# Substitutions in a nanobody against a PqqD family protein

The target is a PqqD family protein from the TACK group.

Target sequence: MAAEKLFRRGQLGETPQGEKLLVNDKGMAYLVSDPVIAIWSSFEGNTPEEVVQEVAAVIGRDPSEVREPIMQIVSQLKEAELLAPGE

Starting nanobody, numbered sequentially along the chain: EVQLVESGGGLVQPGGSLRLSCAASGFTISDYSMAWFRQAPGKEREFVAESDEDLRLDYGASVVGRFTMSRDDSKNTVYLQMNSLRAEDTAVYYCAAFPRRYNYLSRIYWGQGTLVTVSS

Predicted complex (target, then binder):
């Protein structure tokens, strides 16, 4: 549901070669790009649509231009246990 | 389930040689950049060698000319041949699989490591 509030989980890290990664609470590490880190960092009790609106405003684009990529990122972050509902 | 299992570590004298193996299961290594890292006590994990999915090889400066990485896709296994070993090569050696094709994020897999001790 687009109204579900999500919280980021896990921690930001790097490989020894400087590649960015996110590590979930089970210790599983995921290679991530900078846009993914930005999206993940935005979740402190926010709905995905709120983050879509926020990102669109920051980059000066219509929310419809960024909604699909952001929803795919949110879905993958949830599957990786890097986003979760508060309850 | 994806697993990487290192083997071949042990105690060896300076100037000696050792061959490490990393057997992969749950995925096909040909689709991954495979790498070796090492971590000595009290130090950060250091890049040792990489064989990317196009079979290009790269080595850390401290091991170039002494270590050789290879792959055997038929056995789903990578190797690290370590020659002219020195005391500073003492470390836990880790195998890792880095995905090179993903849309947004993808999991890195690591083995548990194998200890190499170079000592007189």

Every structure and binding outcome here comes from computation, with nothing measured.

## The binder's CDR3 loop

Q: In round 1, how does Y102I/Y104G affect the binder's recognition of the target?

A: Predicted recognition suffers relative to the parent, the best design so far, which here is the starting nanobody. Two CDR3 aromatic rings are removed, but neither design has a reliable pose, so contacts cannot explain the drop.

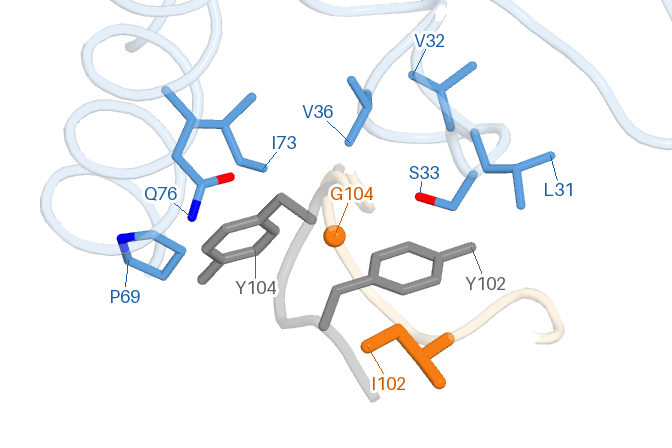
Y102I/Y104G near target L31, V32 and V36, with old side chains gray, new ones orange and target residues blue. Each close-up shows one of several predicted models, with close polar atoms joined by dashes; the text counts only contacts that most of the models share.

Q: What's Y104D/S106F likely to do to binding in round 2?

A: Likely diminish it. An acid replaces a ring and a ring replaces a small serine, with the binder's placement still uncertain.

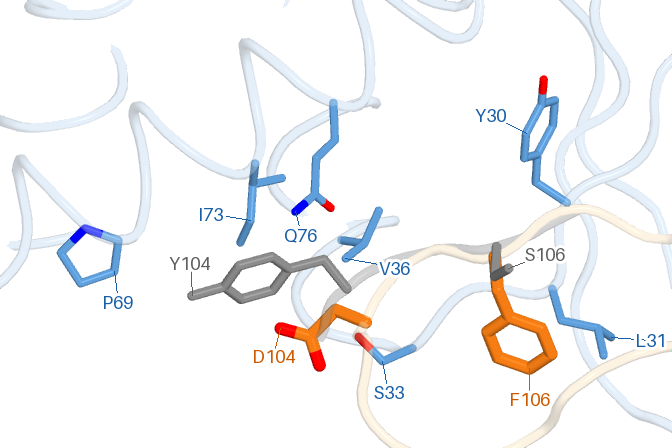
Y104D/S106F with target Y30, L31, V36 and I73.

Q: What does round 3's L105I/I108F do to affinity?

A: It leaves predicted affinity about the same. Both positions stay hydrophobic, no dependable pose emerges, and the parent is kept.

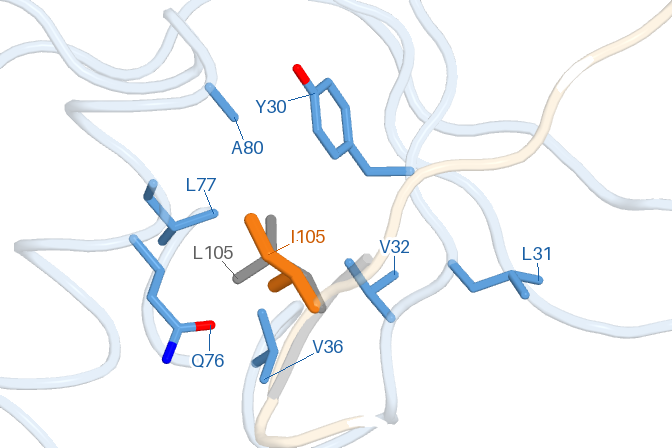
L105I with target Y30, V32 and L77.

Q: Suppose Y102A/Y104R/R107K is introduced in round 4. What happens to binding?

A: It is predicted to weaken. The loop loses two tyrosines and gains positive charge, but there are no trustworthy contacts to interpret.

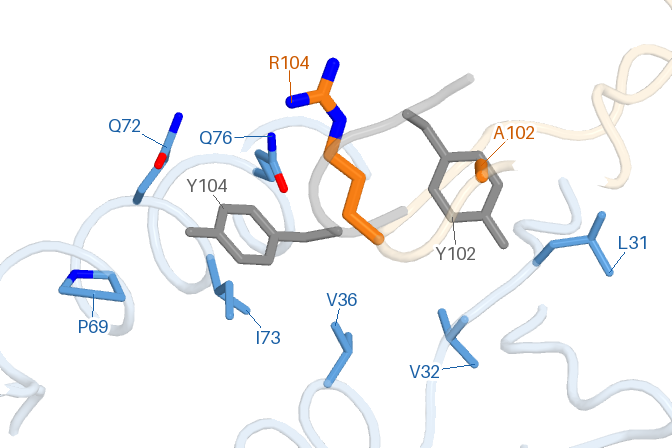
Y102A/Y104R with target L31, V32, Q72 and I73.

Q: True or false: round 5's Y102L/R107F/I108M boosts affinity.

A: False; computed affinity goes down. Making the loop more hydrophobic in this way does not settle its position on the target.

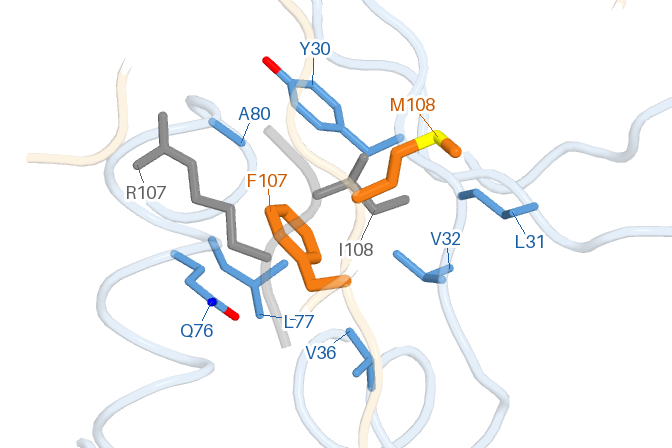
R107F/I108M with target Y30, L31 and V32, the old binder overlaid on the new pose.

Q: How does recognition respond to S106Y/R107Y/I108L in round 6?

A: It suffers in the prediction. The two new tyrosines offer broad surfaces for packing, yet the pose stays unresolved.

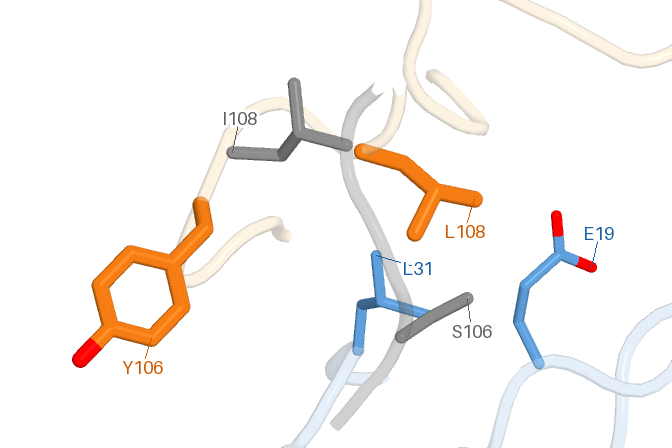
S106Y/I108L with target E19 and L31, the old binder superimposed on the new pose.

Q: What's the likely effect of F98Y/L105A in round 7?

A: Weaker predicted binding. Position 98 gains a hydroxyl and 105 loses most of its side chain; without a credible pose, the cause is unclear.

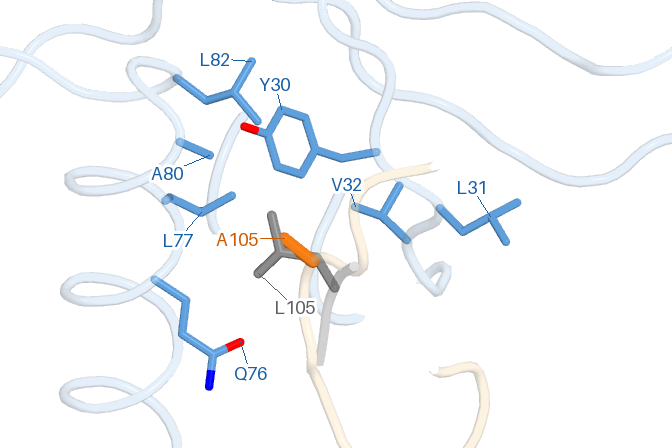
L105A with target Y30, V32, L77 and L82.

Q: Tell me what N103G/L105P does to affinity in round 8.

A: It lowers the modelled affinity. Glycine loosens a backbone and proline restricts it, so the loop may change shape, though the model is too uncertain to say.

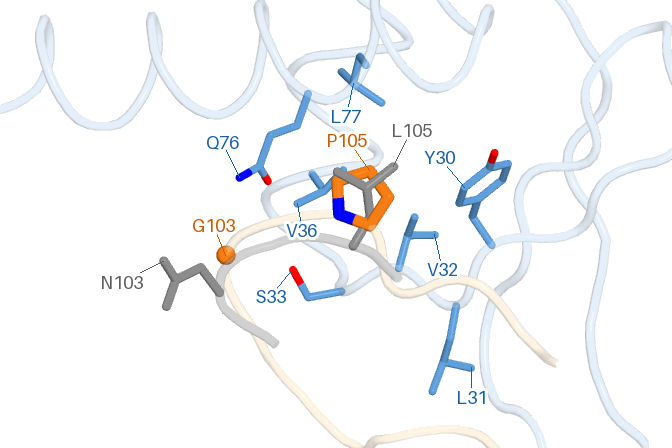
N103G/L105P with target V32, S33, Q76 and L77.

Q: Suppose round 9 introduces Y104E/S106K. What happens?

A: Binding is expected to weaken. Two neutral side chains become charged, with no reliable placement to show partners for them. The starting nanobody remains the parent.

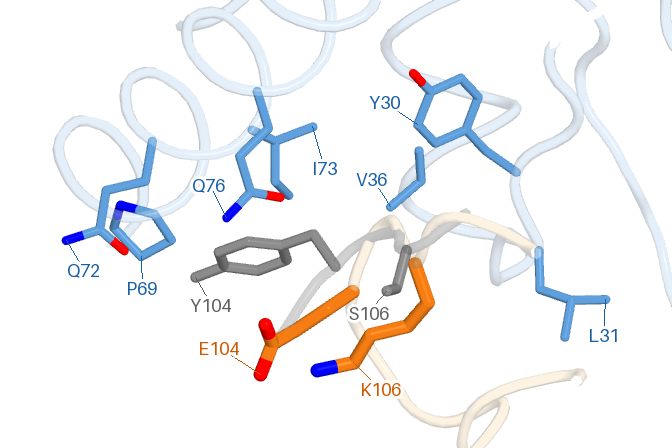
Y104E/S106K with target L31, V36, I73 and Q76.

## CDR3 and the target's strands and helices

Q: True or false: N103H/I108Y boosts affinity in round 10.

A: True, predicted affinity rises greatly, and this design becomes the parent. A well-defined pose now appears. Binder Y108 rests against the target's strand residues T15, L21, A29 and L31, and its backbone hydrogen-bonds to that of A29. Binder H103 only grazes Q76 on a target helix.

A broad ring plausibly covers this largely nonpolar patch better than isoleucine. However, the substitutions arrive together, and phenylalanine at 108 brought no gain alongside L105I, so a ring alone may not suffice.

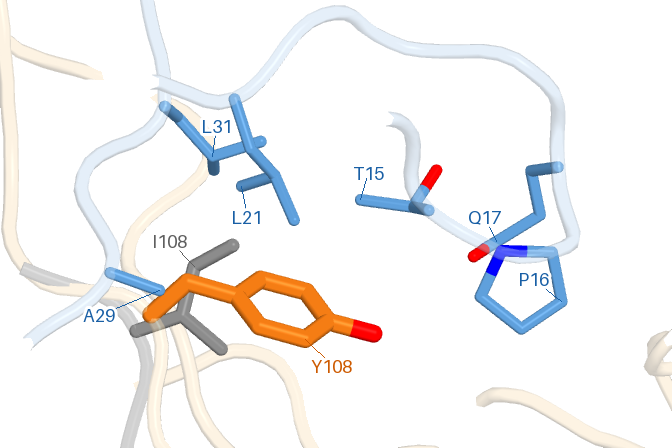
I108Y with target T15, L21, A29 and L31.

Q: Can you help me understand the effect of P99R/L105M on recognition in round 11?

A: Predicted recognition improves, and both substitutions are carried forward. Binder position 99 just brushes target L31, whether proline or arginine. At 105, leucine lies against target Y30, V32, Q76 and L77, between strand and helix; methionine keeps all of these but V32.

The contacts do not explain the gain. Flexible methionine may fit more comfortably, or removing proline may relax the loop.

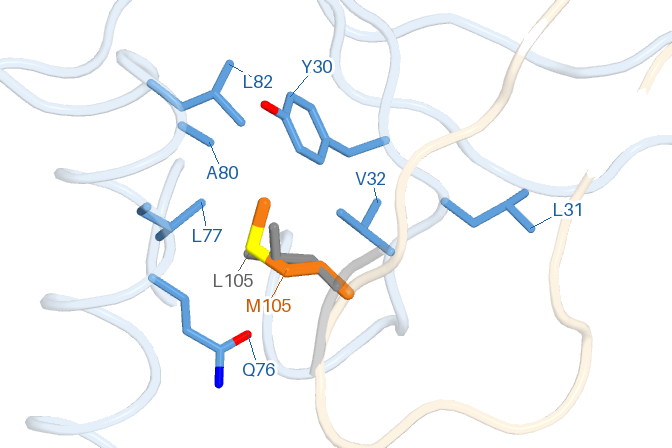
L105M with target Y30, V32, Q76 and L77.

## The binder residues around target L31

Q: What's R99S/Y102L likely to do in round 12?

A: Likely diminish binding, so the parent stays. Binder S99 skims target L31 much as arginine does. The parent's Y102 covers target L31 and V32, whereas leucine makes no lasting contact, and binder F98 also loses its hold on L31.

The shorter side chain may be unable to reach this hydrophobic surface, although an effect of R99S cannot be excluded.

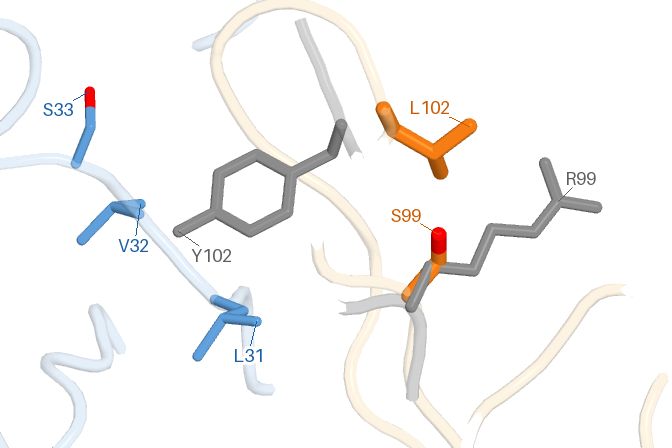
R99S/Y102L with target L31, V32 and S33.

Q: What does F98M/R100V/S106I do to affinity in round 13?

A: It lowers predicted affinity sharply and is not kept. In the parent, F98 sits against target L31, R100 forms a salt bridge with target E19, and S106 pairs backbone to backbone with L31. The variant has no reliable pose.

Valine cannot form the salt bridge, methionine lacks the flat ring, and branched isoleucine may crowd the backbone pairing. Any of these could contribute.

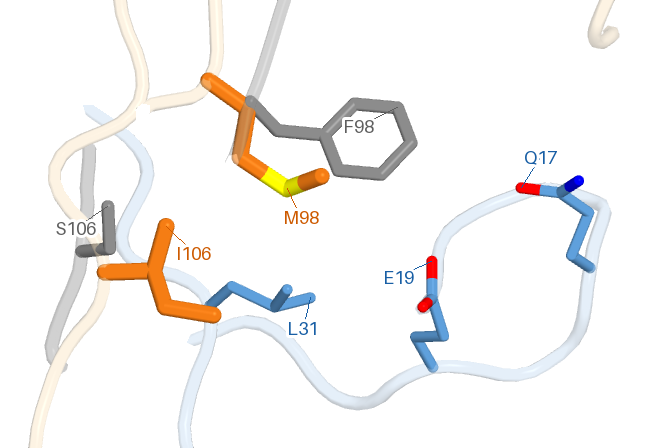
F98M/S106I with target Q17, E19 and L31.

Q: Suppose M105L/Y108I is introduced in round 14. What happens to binding?

A: It weakens greatly in the prediction, and the parent stands. Binder L105 still contacts target Y30 and L77, exchanging Q76 for V32 and V36. Binder I108 retains the backbone bond to target A29 and contact with L31, but its packing on T15, L21 and A29 is gone. Elsewhere, binder R45 leaves target P16, and binder R107 loses a hydrogen bond to the A29 backbone.

Because leucine at 105 was tolerated in round 10, losing the tyrosine is the likelier cause.

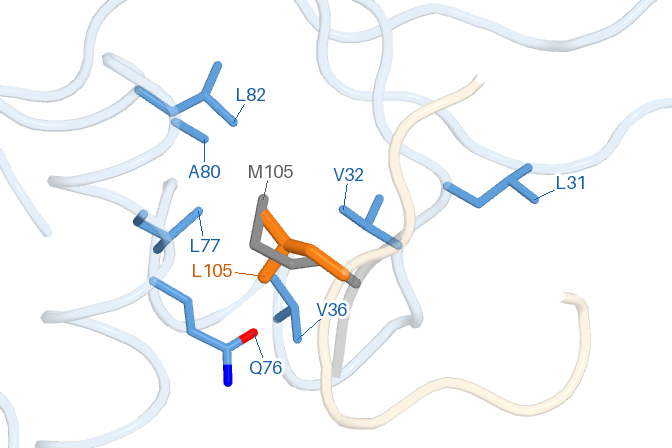
M105L with target V32, V36, Q76 and L77.

Q: True or false: round 15's Y102D/S106L boosts affinity.

A: False; computed affinity falls steeply, the pose becomes uncertain, and the parent is retained. Aspartate puts a charge where binder Y102 covers the nonpolar target L31 and V32. Leucine adds bulk where binder S106 hydrogen-bonds to the L31 backbone. Either could plausibly disrupt the fit.

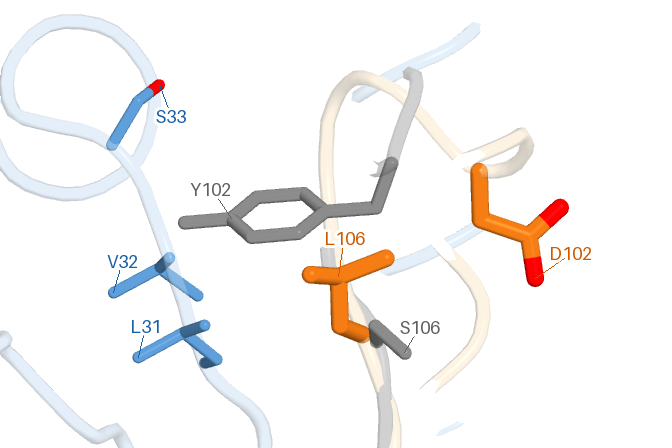
Y102D/S106L with target L31, V32 and S33.

## CDR1, CDR3 and the target's helical face

Q: How does T28S/Y104N/S106A affect recognition in round 16?

A: Predicted recognition improves, and all three substitutions are kept. Binder position 28, in CDR1, makes no persistent contact before or after. Binder A106 preserves the backbone bond to target L31, so the serine hydroxyl appears dispensable.

The parent's Y104 lies on target V36, Q72, I73 and Q76 and hydrogen-bonds to Q72. Asparagine still packs on V36, I73 and Q76, hydrogen-bonds to Q76 instead, and adds a backbone bond with target S33. Binder H103 also gains a backbone hydrogen bond to Q76. A compact, neutral amide may let the loop sit closer, though its contribution is not isolated.

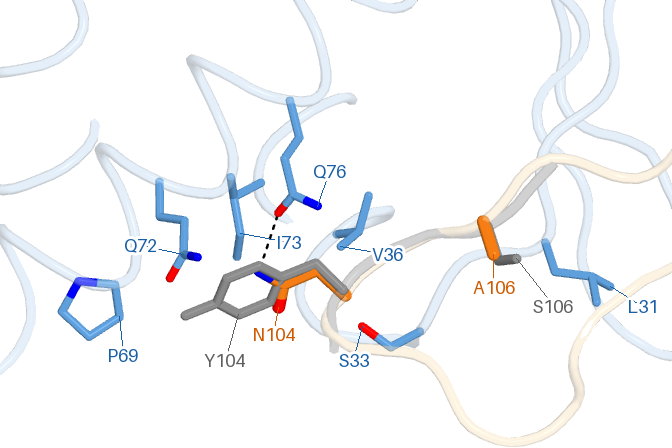
Y104N/S106A with target L31, S33, V36, I73 and Q76.

## The whole interface

The best design is that of round 16, carrying T28S/P99R/N103H/Y104N/L105M/S106A/I108Y. It has a confidently modelled interface and is predicted to bind far better than the start.

Final sequence: EVQLVESGGGLVQPGGSLRLSCAASGFSISDYSMAWFRQAPGKEREFVAESDEDLRLDYGASVVGRFTMSRDDSKNTVYLQMNSLRAEDTAVYYCAAFRRRYHNMARYYWGQGTLVTVSS

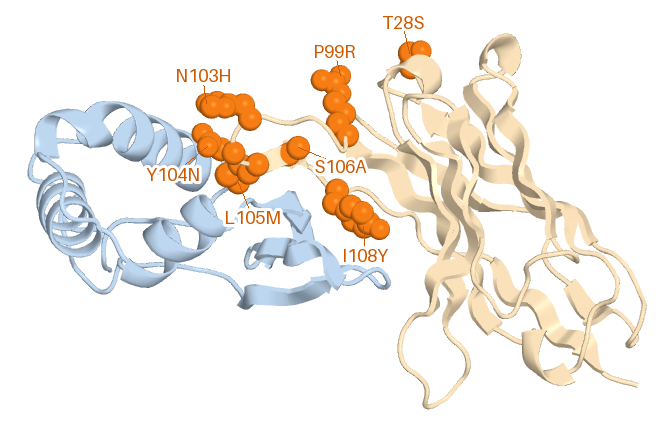
The final complex, with the target pale blue, the binder pale orange and side chains that differ from the start as orange spheres.

Q: What does this target want from a binder?

A: The predictions favor a CDR3 that forms backbone hydrogen bonds with target A29, L31 and S33 and covers the nonpolar surface alongside. That means tyrosine at binder 108 over target T15, L21, A29 and L31, aromatic rings at 98 and 102 around L31, and a small residue at 106. Methionine at 105 lies against target Y30, V32, Q76 and L77, and binder R107 rests on target M28 and Y30.

Polar partners complete the modelled fit: binder R100 for target E19, and H103 and N104 for target Q72 and Q76. Outside CDR3, binder F37 and R45 meet target P16, F47 and E50 meet Q17, and W110 meets A29, though none of these five is varied.

The predictions disfavor bulk at 106, replacing the tyrosines at 102 or 108 with aliphatic residues, and charge at 102. More tentatively, they disfavor charge at 104 and losing F98 or R100. Every round changes several residues, so each of these preferences is an inference.